# Tuning a minibinder against a globin

The starting design was an 87-residue minibinder that rested a helix and a strand against its target, a globin.

Target sequence: MSSETVTLYEAIGGDATVRALTRRFYELMDTLPEAARCRAIHPADLSGSEAKFYDYLTGYLGGPPVYVEKHGHPMLRRRHFVAPIGPAERDEWLLCFRRAMDETIENAKLREIIWAPVERLAFHMQNQEADNP

Starting binder sequence: QKVDDEEVIEYFEENGLEGFEIVEAFYDDLVEAYKNDKGDVLVVFKLDEDMYMLVFYLKGTPTIYIVKASKLKETVKEKLKEMGESQ

Folding the sequences together gives this model.
Amino acid sequence: MSSETVTLYEAIGGDATVRALTRRFYELMDTLPEAARCRAIHPADLSGSEAKFYDYLTGYLGGPPVYVEKHGHPMLRRRHFVAPIGPAERDEWLLCFRRAMDETIENAKLREIIWAPVERLAFHMQNQEADNP
Amino acid sequence: QKVDDEEVIEYFEENGLEGFEIVEAFYDDLVEAYKNDKGDVLVVFKLDEDMYMLVFYLKGTPTIYIVKASKLKETVKEKLKEMGESQ
């Protein structure tokens, strides 16, 4: 890798940041009353969801290609929003993600780089889940 | 090789490139874009005075880079060389 290029993953702090972000995201989902509807559509044990989201974000942000080697391209808009998501669940999901980012990523501009496309993706995925019967 | 913003959008749509959401989200910040005949794409966004974002699709692998303004020209040249060398 050229020392002149930094992936988004590296820019926010690499593995330590992505682990903290995903851990905090699911902690908030599990504990915030404001996220109860989003929590309700997730399995009782969130550890599997956390592991998958960690892999997804690592690839999405430009980290090691662990997700691509396991699951295909990391920017896939449809594979990781498989559950039906109504507006309440989407908004609560976004609430948890936003708060987790605010707690784990200090640079506001880097937060916006991640936030803007994730928000757009959440809106698109609620109506385009490919694996639902 | 160098393309304008409408050509980039059309190229992503025609080729079904994953990652279109980030290009669409930052469309107004797009300052440069490049493609080759192999399906590789480099899109450059200006985020502020000292920060640029590069969305680089090389051999089917998308990567997002953050680049300081002082390193932008060198980094773009390097990525374009990678696109040419992959041919």

The binder's second helix laid I22, A25 and F26 on a nonpolar patch formed by target I113, A116 and P117, while its E24 made a salt bridge with target R120. On the binder's fourth strand, I64 and I66 formed backbone hydrogen bonds with target L8 and V6.

All structures, and the effect of every replacement, were predicted by computer rather than measured. Each design was compared with the parent sequence, the best one up to that point.

## 1. L47P/P62Q

The binder replacements L47P/P62Q ranked far better than the start. On the second strand, L47 had packed against target I113 and hydrogen-bonded through its backbone to K109; proline only grazed I113. Position 62, on the fourth strand, left target M75 and brushed G59 and Y60.

Elsewhere, binder F20, E21 and I22 gained contacts with target H124, R120 and Y60, respectively, so the helix may have settled more favorably. Neither replacement could be credited alone, and both entered the parent sequence.

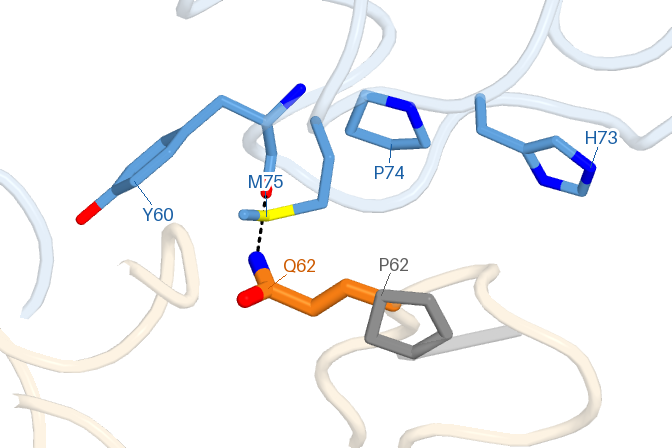
P62Q near target Y60, H73 and M75, with the old side chain gray, the new one orange and target residues blue. Here and below, any dashes link polar atoms that lie close in one sampled model; the text follows the consensus of the predictions, so the two can differ.

## 2. I22V/I66F

I22V/I66F ranked far worse than the parent sequence. Binder I22 had touched target Y60 and P117, while I66 lay against target L8 and L110. The variant could not be placed reliably. Valine may have underfilled one site, or phenylalanine crowded the other.

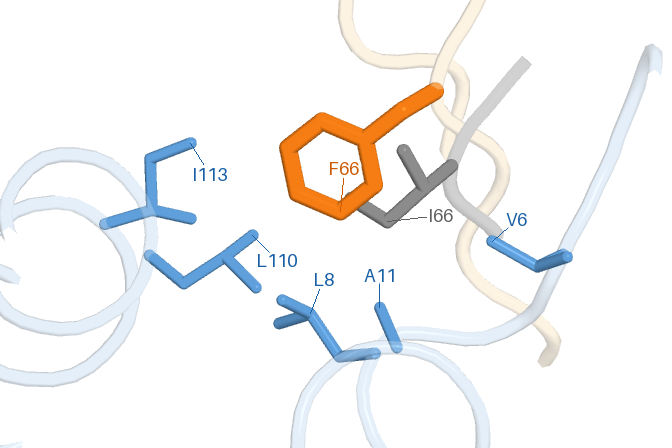
I66F among target V6, L8, A11 and L110.

## 3. E18R/F26N

With E18R/F26N, the design ranked far worse. Binder loop residue E18 had rested on target Y56 and Y60, and F26 had covered target I113, A116 and P117. No dependable arrangement emerged. Polar asparagine would suit that greasy patch poorly, although the loop's charge reversal could also have mattered.

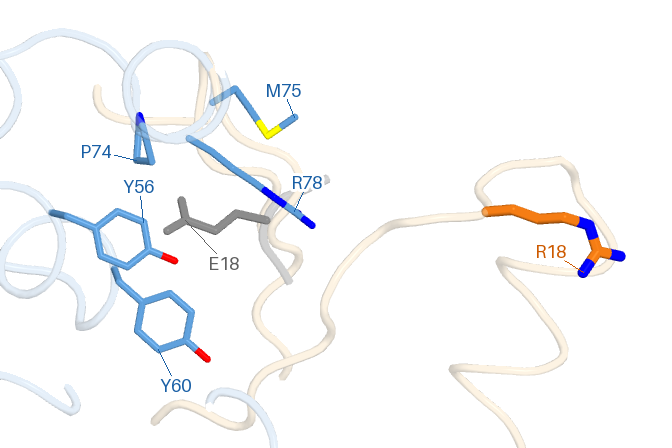
E18R overlaid on the parent's pose, near target Y56, Y60 and R78.

## 4. I66T/T75S

The I66T/T75S design ranked far worse, and its placement was uncertain. Threonine introduced a hydroxyl where binder I66 had met target L8 and L110, plausibly weakening hydrophobic packing. Serine shortened T75, a third-helix residue that had hydrogen-bonded to target T5.

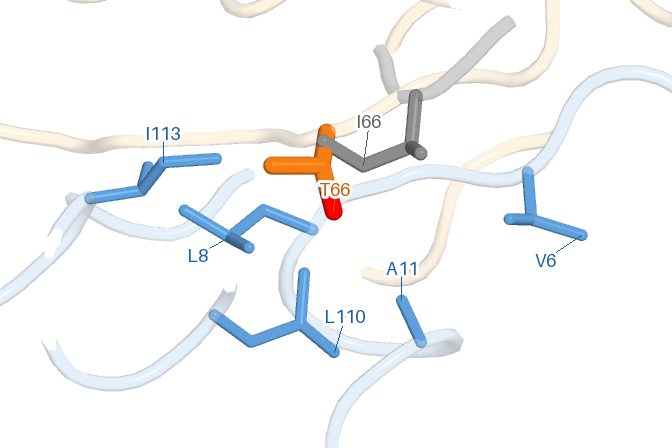
I66T overlaid on the parent's pose, beside target L8 and L110.

## 5. L17R/I22M

L17R/I22M ranked worse. The binder's loop lost the backbone hydrogen bond from L17 to target R78, and arginine found no lasting partner. Binder M22 kept target P117 but lost Y60, suggesting that branched isoleucine bridged them better. Contacts from binder F20 and E24 to target H124 also disappeared.

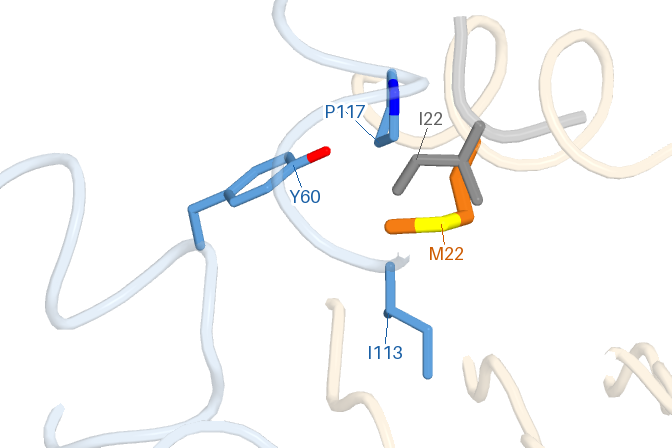
I22M with target Y60, I113 and P117.

## 6. E18M/E21H

Replacing two glutamates, E18M/E21H, gave a design that ranked worse. Binder position 18 exchanged target Y56 and Y60 for M75. In the helix, binder H21 still touched target P117, L121 and H124, but lacked glutamate's salt bridge to R78, packing against R120 and hydrogen bond to H124. A mostly neutral histidine probably suited this arginine-lined surface less well.

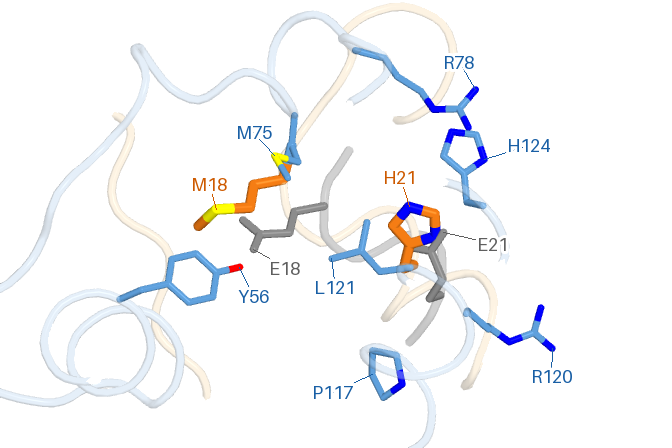
E21H and E18M near target Y56, M75, R78, R120 and H124.

## 7. A25Y/F26W

A25Y/F26W ranked far worse. Both helix positions had contacted target P117, and neither did afterward: binder Y25 kept only target A116, while W26 lay against target E112 and I113. Binder E21 and E24 lost contacts too, as though the larger rings had propped the helix away.

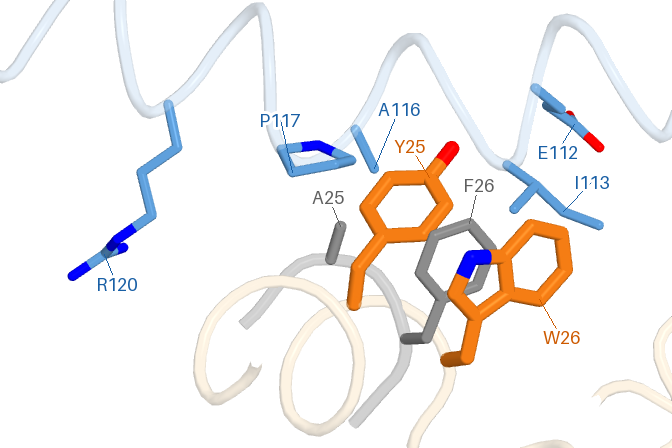
F26W and A25Y beside target E112, I113, A116 and P117.

## 8. G16A/T75F

The design carrying G16A/T75F ranked far worse and had no reliable docking position. Binder G16 had only skimmed target M75, but alanine may have restricted its loop. Phenylalanine at binder position 75 added bulk and had no hydroxyl to offer target T5.

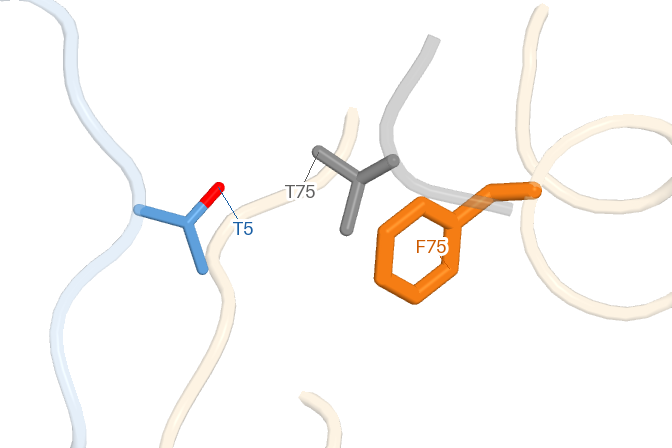
T75F overlaid on the parent's pose, next to target T5.

## 9. L17I/K68M

L17I/K68M ranked far worse, leaving the binder's position unresolved. Of these loop residues, L17 had reached target R78 through its backbone, and K68 had made no persistent contact. Those contacts did not explain so large a drop.

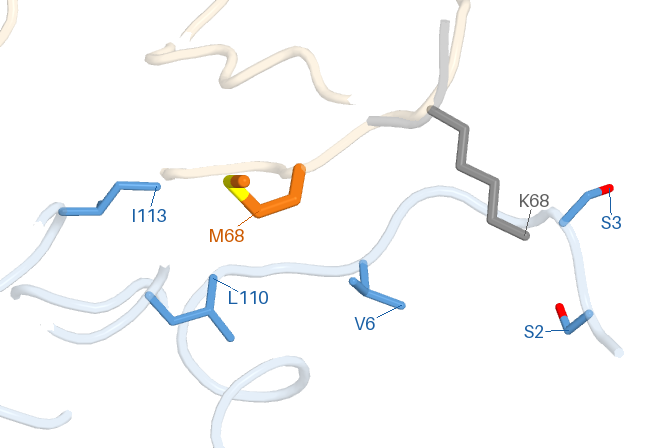
K68M overlaid on the parent's pose, near target S2, S3 and V6.

## 10. P47A/D48R

With P47A/D48R in the second strand, the design ranked far worse and could not be positioned with confidence. Binder P47 had scarcely met target I113, whereas D48 had formed a salt bridge with target K109. Turning that attraction into repulsion was a plausible cause, though it was not tested alone.

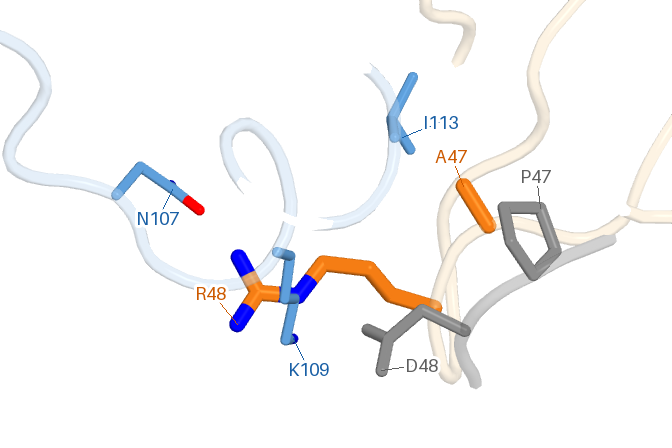
D48R and P47A overlaid on the parent's pose, near target N107, K109 and I113.

## 11. E18P/E21H

E18P/E21H ranked worse. Binder P18 gave up target Y56 and Y60 for a glancing touch on H73, and binder H21 again lacked glutamate's polar bonds. As in design 6, binder F20 and E24 lost their contacts with target H124. The repetition pointed toward E21H, but both designs also removed E18.

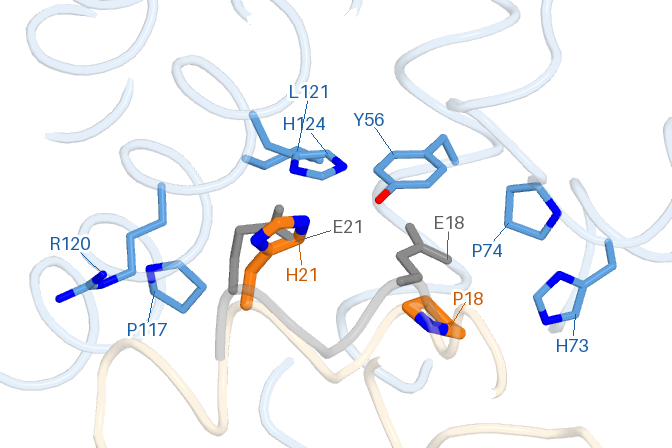
E21H and E18P near target Y56, H73, R120 and H124.

## 12. I64L/V67R

The fourth-strand pair I64L/V67R ranked far worse, with no trustworthy placement. Binder I64 had both packed against and paired backbones with target L8, while V67 rested on target T5. Beta-branched residues favor strands, so losing both may have unsettled this pairing.

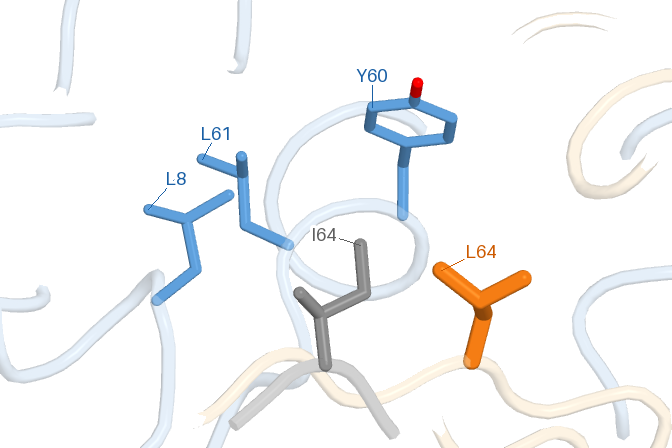
I64L overlaid on the parent's pose, among target L8, Y60 and L61.

## 13. T61I/I66M

T61I/I66M ranked far worse. Binder position 61, previously without a steady partner, now touched target P65 and V68. Binder M66 kept the backbone bond to target V6 and packing against L8, but traded L110 for I113. Added contacts evidently did not ensure a better fit, and methionine may have filled isoleucine's site poorly.

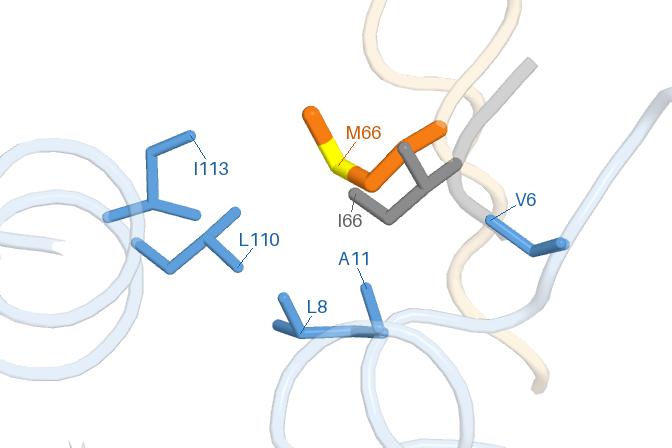
I66M among target V6, L8, L110 and I113.

## 14. P47I/K71A

P47I/K71A ranked better. Where proline had only grazed target I113, binder I47 packed against both K109 and I113. In the third helix, A71 reached target E4, whereas lysine had held no steady contact. Binder M51 and I66 also gained target L110 and A11, respectively. Closer nonpolar packing probably helped, and both replacements were carried into the new parent sequence.

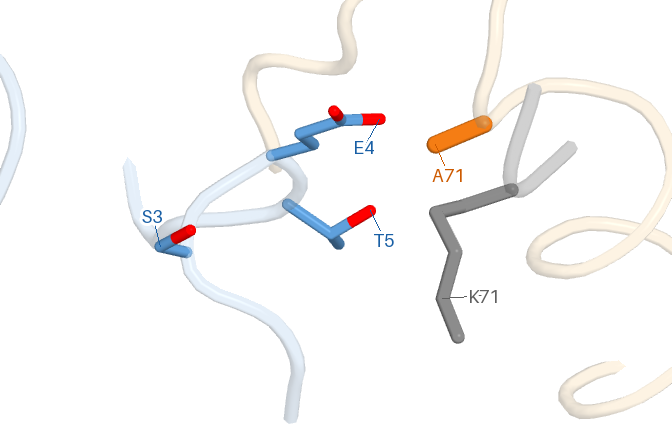
K71A beside target S3, E4 and T5.

## 15. F20Y/E24K

Against the new parent sequence, F20Y/E24K ranked worse. Binder Y20 lost the packing that phenylalanine had made against target H124. Binder K24 lost glutamate's hydrogen bond to that histidine and put a positive charge beside target R120, its former salt-bridge partner. Binder E21 gained a bridge to that arginine, apparently without making up the loss.

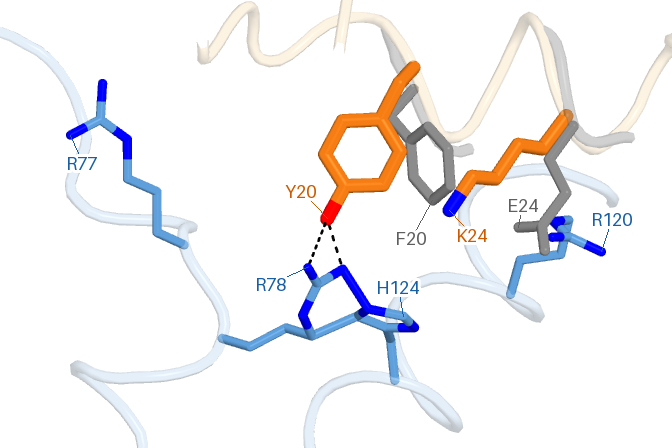
E24K and F20Y near target R77, R78, R120 and H124.

## 16. E6K/E24K

E6K/E24K ranked worse. Position 6, in the binder's first helix, had no steady target contact before or after. Binder K24 again faced target R120, while E18 loosened its hold on target Y56 and Y60, and F20 left target H124. Together with design 15, this suggested that position 24 needed its negative charge.

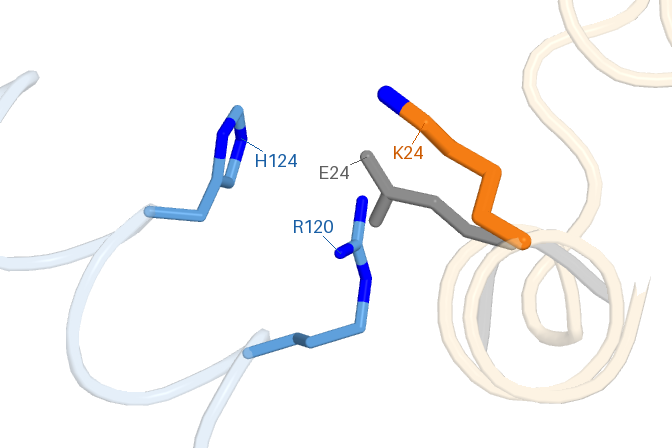
E24K beside target R120 and H124.

## What this globin wants from a binder

Design 14 was the best overall. It carried L47I/P62Q/K71A relative to the start, ranked far better than it, and had a confidently predicted interface.

Final binder sequence: QKVDDEEVIEYFEENGLEGFEIVEAFYDDLVEAYKNDKGDVLVVFKIDEDMYMLVFYLKGTQTIYIVKASALKETVKEKLKEMGESQ

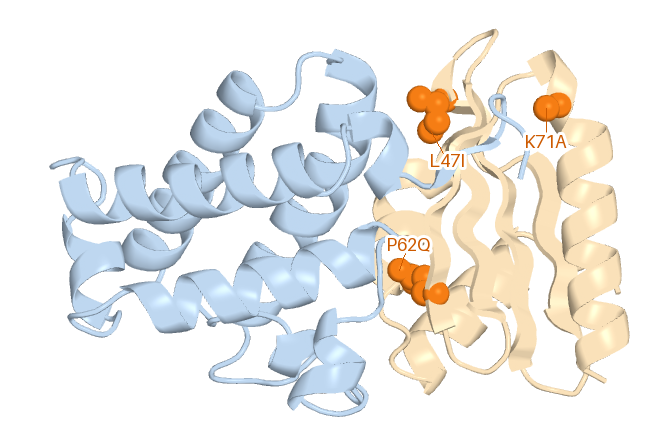
The final complex, with the target pale blue, the binder pale orange and side chains that differ from the start as orange spheres.

The predictions favored a binder helix with nonpolar I22, small A25 and aromatic F26 over target I113, A116 and P117. Beside them, acidic E21 and E24 suited target R120 and H124, with binder F20 also against H124 and binder E18 on target Y56 and Y60. They also favored a strand pairing with target V6 and L8, with branched, nonpolar I64 and I66. Binder I47 added packing against target K109 and I113, and Q62 and A71 each arrived in an improved design.

The changes to avoid were positive charges facing target R120 or K109, larger rings at binder positions 25 and 26, and aromatic, polar or unbranched substitutes for binder I66. Because replacements always came in pairs, each single-position preference remained an inference.